The target is the PH domain of human unconventional myosin-X.

Target sequence: EALKQGWLHKKGGGSSTLSRRNWKKRWFVLRQSKLMYFENDSEEKLKGTVEVRTAKEIIDNTTKENGIDIIMADRTFHLIAESPEDASQWFSVLSQVHA

Starting nanobody, numbered sequentially: EVQLVESGGGLVQPGGSLRLSCAASGRTSGLVNLAWYRQAPGKGRELVAGIDDEGDTLYADSVKGRFTISRDNAKNTLYLQMNSLRPEDTAVYYCVAEQSVLRRGLGYTEYYKIYWGQGTLVTVSS

This is the structural model for those sequences.
């Protein structure tokens, strides 16, 4: 049912002024065009949803190993996959949904 | 462009409770972080609690277990529930918001704007 799911590290939003801009490990699930992420793989605590079709751009981010950026209208999601192969698979499936 | 208006401050006895509210209006898209700061007389402003757009929170050690921050994104409203209040919690409480803005040039550049409310006074005194 999911096109892809797995662990990714996601950077917190905003600057460090009001929050800790820490990398957070999240369970990501891509179903159709919606990329949902949860606190863990039980999928009991949804932390957010990204409508991939509305992204401005999806970039494999070469400034960080295994990095993927999803540029939305009002923020960028910075993701890091667990391996180069996982990064390539995530980039491919996200790009196909975005196209 | 974003206006923040706090309410809910007042005089309360030690051990009491108050709930602060902060209404955001204007161009409110992209509010990625919201926070409460406070300033006691003769002291600098200090972070009390913060909440991001995923609902993840942080608290100053002095308020952990007594204060709860929450946000209602549909109403663009930030709350601070303050329980077990102490005289040292006396301060002006400020709502603070950080807005993410995406600006197009040669590519997309993300930057942030920070907005402060005017503050609401909380006095904890017998």
């Amino acid at each position: 049912e999911a096109l892809k799911q797995g662990w990714l590290h996601k950077k917190g939003g905003g600057s460090s002024t009001l929050s800790r801009r820490n990398w957070k490990k999240r369970w990501f699930v891509l179903r159709q065009s919606k990329l949902m992420y949860f606190e863990n793989d039980s999928e009991e605590k949804l932390k957010g949803t990204v409508e991939v079709r509305t992204a401005k751009e999806i970039i494999d981010n070469t400034t960080k190993e295994n990095g993927i950026d999803i540029i939305m209208a009002d923020r960028t999601f910075h993701l890091i996959a667990e391996s180069p192969e996982d990064a390539s698979q995530w980039f491919s499936v996200l790009s196909q949904v975005h196209a | 462009e974003v206006q923040l208006v706090e309410s809910g401050g007042g005089l309360v006895q030690p051990g009491g409770s108050l709930r602060l509210s902060c209404a955001a209006s204007g161009r409110t898209s992209g509010l990625v972080n919201l926070a409460w700061y406070r300033q006691a007389p003769g002291k600098g402003r200090e972070l009390v609690a913060g909440i991001d757009d995923e609902g993840d929170t942080l608290y100053a050690d002095s308020v952990k277990g007594r204060f709860t921050i929450s946000r209602d994104n549909a109403k663009n409203t930030l709350y601070l529930q303050m329980n077990s209040l102490r005289p040292e919690d006396t301060a002006v409480y400020y709502c603070v918001a950080e807005q993410s803005v995406l600006r197009r040039g040669l590519g997309y550049t993300e930057y942030y704007k920070i907005y402060w409310g005017q503050g609401t006074l909380v006095t904890v005194s017998s």

All structures and effects on binding here are computed predictions, not measurements.

With D56E+L58H, the binder is predicted to bind less avidly than the starting design, though with some doubt. In CDR2, D56 forms salt bridges with target K24, R26 and K47, while L58 only grazes target S19 and R20. The mutant has no reliable pose, but the longer glutamate may fit that basic cluster less well. The starting design remains the incumbent, the best so far.

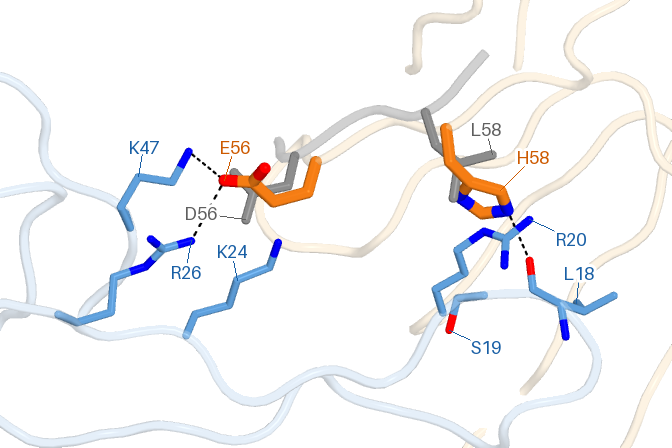
D56E+L58H, with old side chains gray, new ones orange, and target residues, including R20, K24, R26 and K47, blue. Only one of the repeated predictions is pictured each time, with dashes for its possible hydrogen bonds; a bond that most other predictions lack is treated as absent in the text.

The N33H+V96L+I114T mutant is predicted to bind worse. N33 in CDR1 hydrogen-bonds to target S19 and the G13 backbone. Both it and V96 in CDR3 rest against target L18, while binder I114 meets target T17. Larger side chains might crowd target L18, but the mutant's placement is uncertain and no single mutation can be blamed.

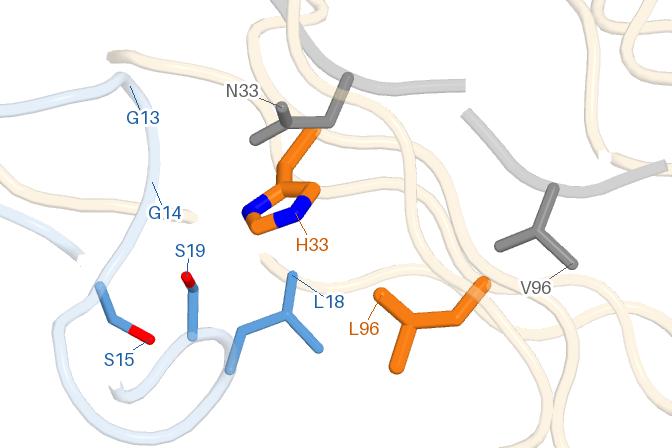
N33H+V96L near target G13, L18 and S19.

It seems from the prediction that N33D+E98L binds about as strongly as the incumbent, which stays. E98 in CDR3 lies against target G14, S15 and L18 and hydrogen-bonds to S15. A leucine side chain cannot make such bonds, and without a dependable pose it is unclear why this is tolerated.

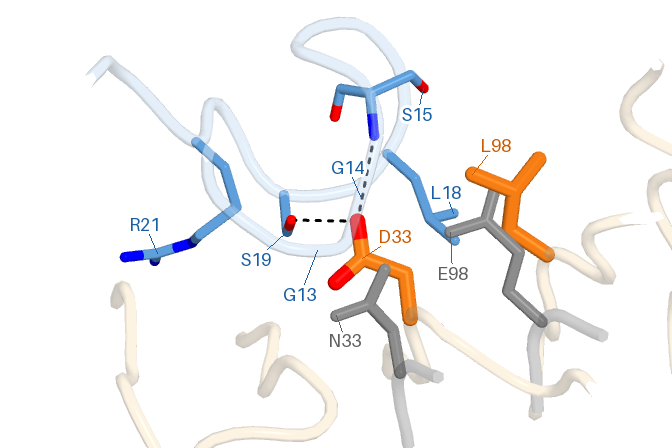
N33D+E98L near target G13, S15, L18 and S19.

For G30H+Y112K, the computed call on binding is unfavorable. G30 in CDR1 hardly reaches target D74, whereas Y112 in CDR3 covers target G14 and S15. Losing a flat ring against this loop could be costly, although the new contacts are unresolved and the histidine may contribute.

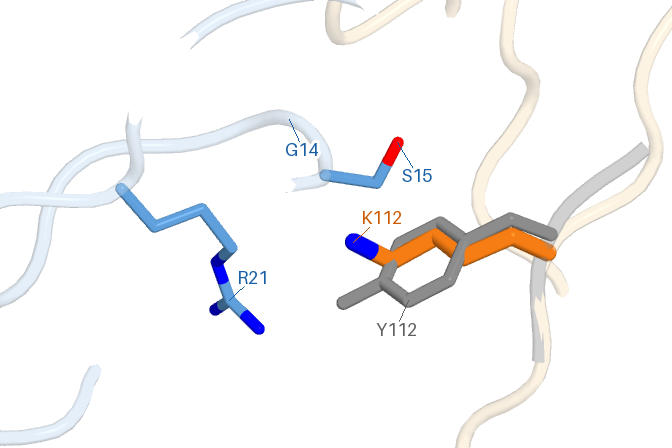
Y112K beside target G14, S15 and R21.

Carrying N33D+L58E+E98Y, the binder slightly underperforms the incumbent in predicted binding. Binder N33 and E98 both hydrogen-bond to the target's G13–S19 loop, with L58 at its edge. The mutant redistributes negative charge and adds a bulky ring here, but its pose is too uncertain to explain the small loss.

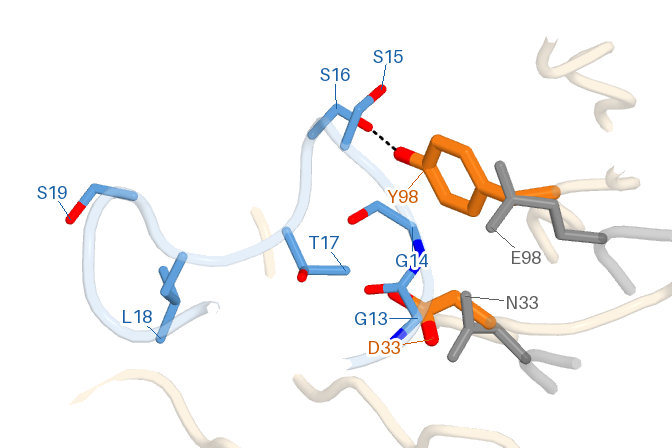
N33D+E98Y along the target loop from G13 to S19.

With V32T+S100R, the binder is expected to bind much as before, and neither mutation is kept. V32 in CDR1 skims target G14, and S100 in CDR3 hydrogen-bonds to the backbone of target D74. The replacements cannot be placed reliably, but the result suggests that neither original side chain is essential.

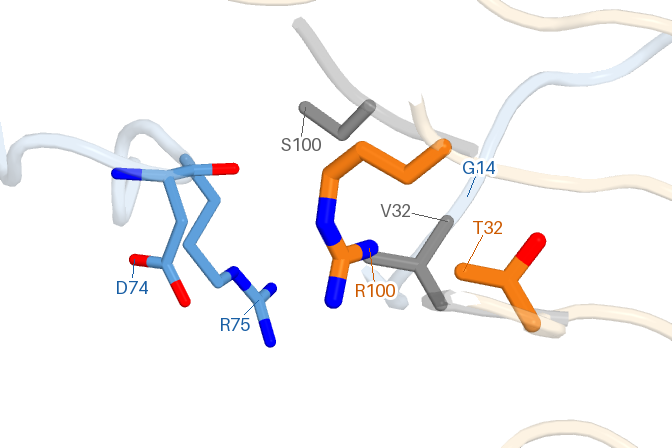
V32T+S100R near target G14, D74 and R75.

For the D53Q+I114T mutant, the prediction is worse binding. D53 in CDR2 forms a salt bridge with target R75, which neutral glutamine cannot reproduce, and threonine offers less nonpolar surface to target T17. Either loss could matter, and there is no trustworthy pose to separate them.

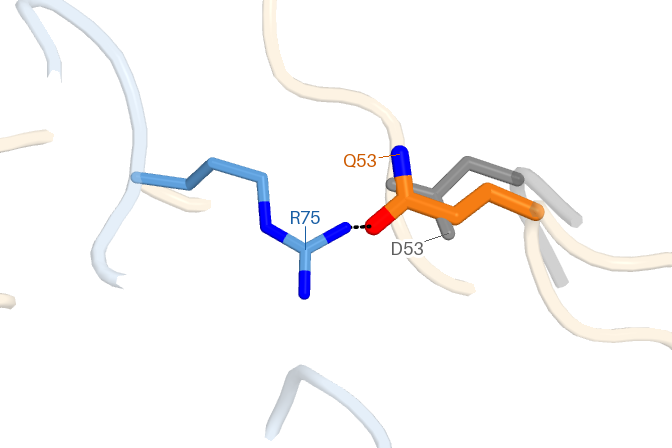
D53Q beside target R75.

The V32T+D53Q+E54W mutant appears, as modelled, to bind about as strongly as the incumbent, which is retained. E54 in CDR2 forms salt bridges with target K10, K24 and R26 and hydrogen-bonds to target Y37. Removing its charge along with that of binder D53 looks costly, so the old contacts do not explain the result, and the new ones are undetermined.

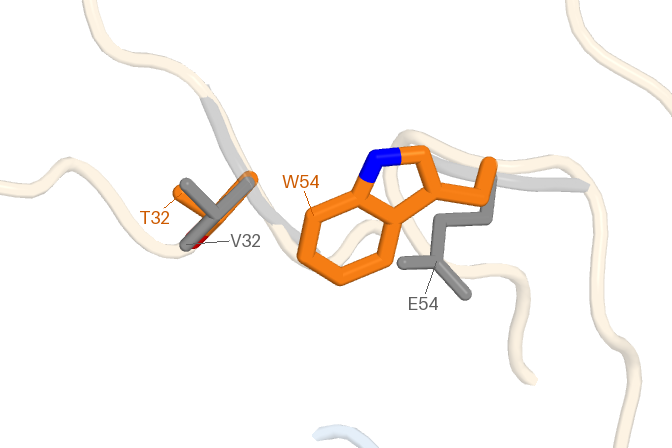
V32T+E54W with the old binder laid onto the new pose and no target residue close enough to draw.

For V32L+L102I, the computed effect on binding is strongly favorable. Where binder V32 only brushes target G14, the longer L32 packs against target G13 and R75. In CDR3, position 102 shifts from target I71 and A73 to A73, D74 and R75, and binder Y112 gains a hydrogen bond to target R21. Closer packing around target R75, whose side chain has a nonpolar stem, plausibly explains the pair's large gain. This mutant becomes the incumbent.

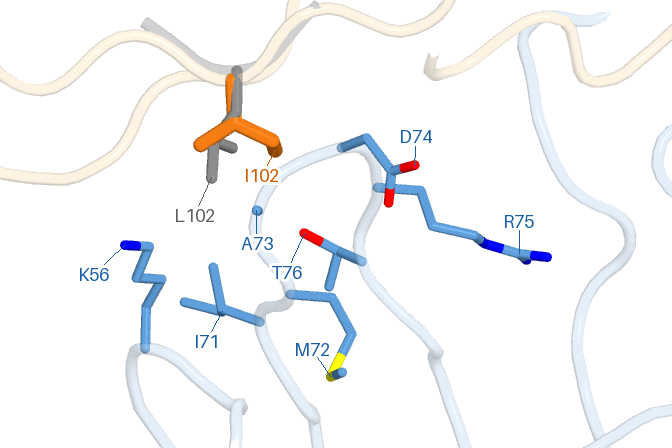
L102I with target K56 and the stretch from I71 to T76.

The binder carrying N33D+Y111I roughly matches the incumbent in predicted binding and is not adopted. D33 keeps the asparagine's contacts with target L18 and S19, while its backbone hydrogen bond moves from target G13 to G14. Position 111 in CDR3 makes no lasting contact either way. Gains elsewhere, such as binder A35 against target L18, may offset losses such as the bond from binder S100 to target D74.

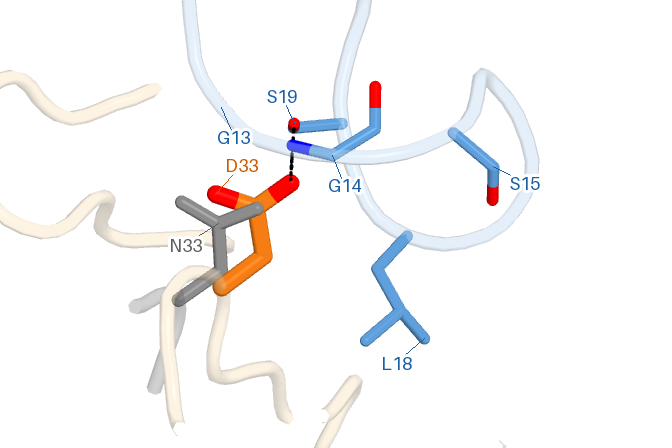
N33D near target G13, G14, L18 and S19.

With D52E+Y108N, the binder is predicted to bind far less avidly. E52 in CDR2 preserves the salt bridge to target K24, but binder E54 loses its own to that lysine. In CDR3, Y108 lies against target K56 and I71, whereas N108 keeps I71, hydrogen-bonds to target E57 and leaves K56. Binder R104 now sits close to that lysine, positive against positive. Lost ring packing, repulsion and a disturbed acidic cluster could all contribute.

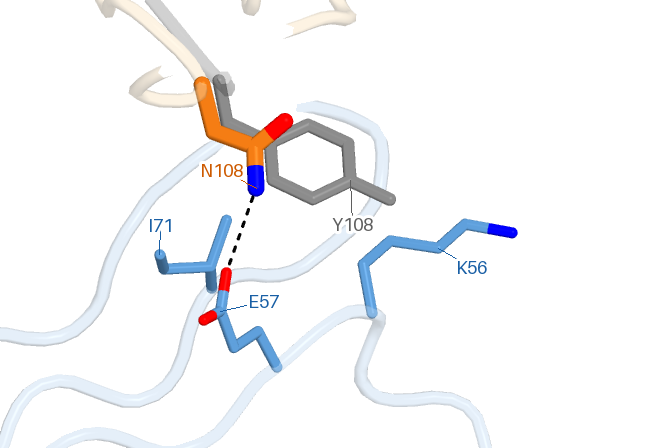
Y108N beside target K56, E57 and I71.

The L58I+Y112F mutant binds slightly better in the prediction and becomes the incumbent. F112 still covers target G14 and S15 but gives up the hydrogen bond to target R21, suggesting that the hydroxyl is dispensable. I58 just reaches target R20, where leucine has no stable contact, and binder Y108 adds packing against target E57.

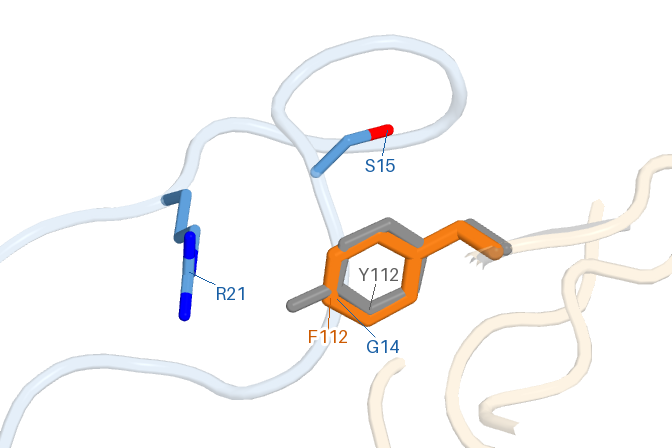
Y112F beside target G14, S15 and R21.

It seems from the model that L32V+I58L binds less strongly than the incumbent. Both mutations restore starting residues. V32 still meets target R75 but loses target G13, and position 58 makes only glancing contact either way. This fits the idea that leucine's reach matters at 32, although that mutation is not isolated.

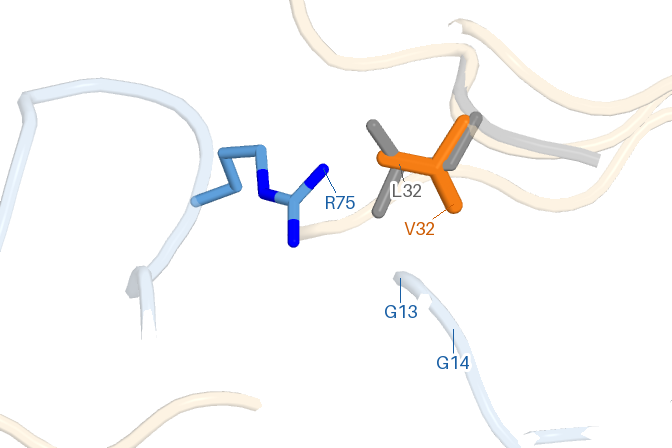
L32V near target G13, G14 and R75.

For D53E+E98L, the computational call is unfavorable. E53 keeps the salt bridge to target R75 and adds one to target K10. L98 still packs against target G14, S15 and L18 but no longer hydrogen-bonds to S15, and binder S100 loses its bond to target D74. These losses may outweigh the new contacts, although E98L is tolerated earlier alongside N33D.

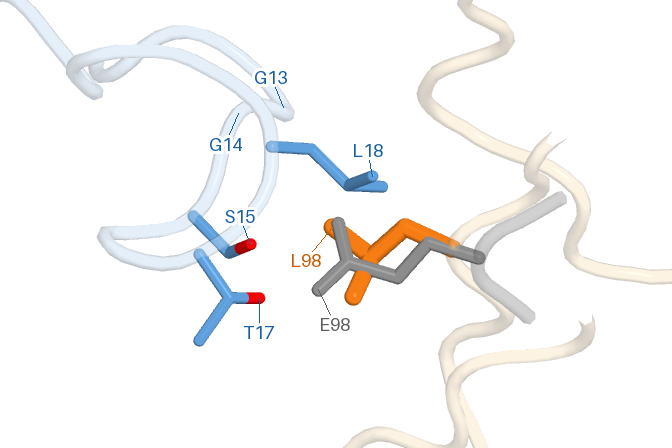
E98L near target G14, S15 and L18.

Carrying N33D+I58E+E98L, the binder outperforms the incumbent in predicted binding and replaces it. The contacts reorganize around target R20. D33 trades target G13 and L18 for a salt bridge to that arginine, and L98 leaves target G14 and S15 to lie against L18 and R20. Binder L32 and D53 also engage R20, E58 meets target S15, and binder E110 gains a hydrogen bond to target H78. Acids for the arginine's charged tip and leucines for its stem may explain why this combination helps when earlier mutants containing N33D or E98L do not.

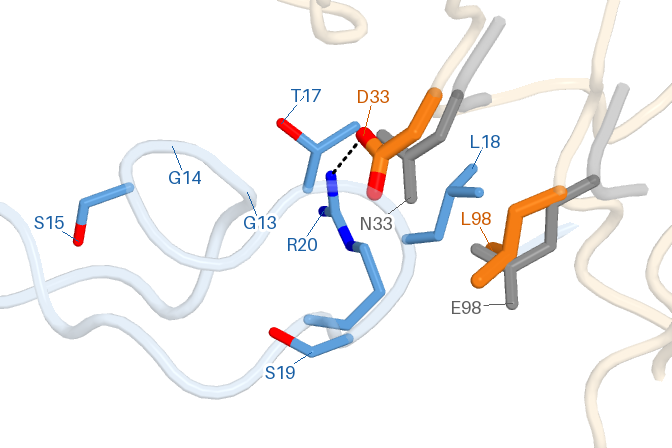
N33D+E98L near target S15, L18 and R20.

With D33W+Y108E+I114W, the binder is expected to bind far less avidly. W33 cannot form the salt bridge to target R20, and E108 removes the ring lying on target K56, E57 and I71. W114 adds bulk where isoleucine only brushes target L18. No reliable pose emerges, so each mutation's share is unknown.

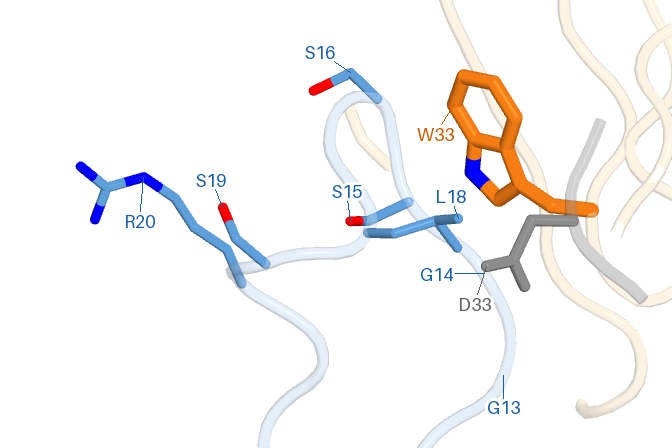
D33W near target G13, S15, L18 and R20.

The best design overall carries V32L+N33D+L58E+E98L+L102I+Y112F. It has a confidently modelled interface and is predicted to bind far better than the start.

Final sequence: EVQLVESGGGLVQPGGSLRLSCAASGRTSGLLDLAWYRQAPGKGRELVAGIDDEGDTEYADSVKGRFTISRDNAKNTLYLQMNSLRPEDTAVYYCVALQSVIRRGLGYTEYFKIYWGQGTLVTVSS

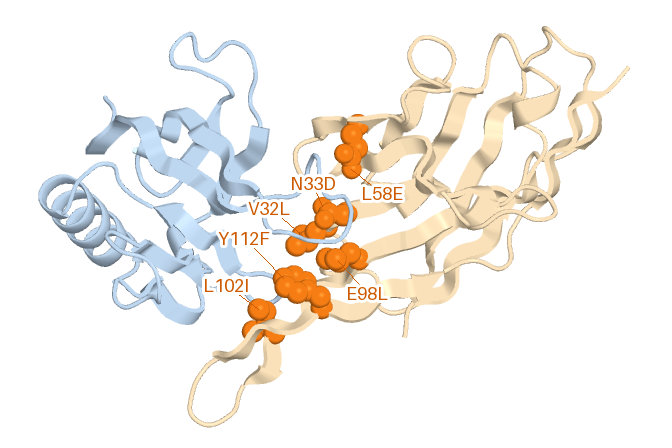
The final complex, with the target pale blue, the binder pale orange and side chains that differ from the start as orange spheres.

For this target, the predictions favor an acidic CDR2 together with nonpolar packing from CDR1 and CDR3. Binder D52, D53, E54 and D56 carry the salt bridges to target K10, K24, R26, K47 and R75. Leucine at binder position 32 and isoleucine at 102 jointly suit the surface around target R75. Binder D33 and L98, introduced with E58, engage target R20, while binder V96 and L98 cover target L18. Aromatic rings are favored at binder 108, against target K56, E57 and I71, and at binder 112, where phenylalanine suffices and ends up against target R20.

The predictions argue against lengthening the CDR2 aspartates to glutamate, putting a bulky ring at binder 33, shortening L32, or replacing the rings at 108 and 112 with polar or charged side chains. Each of these warnings comes from mutants with several changes, so the partner mutations may share the responsibility.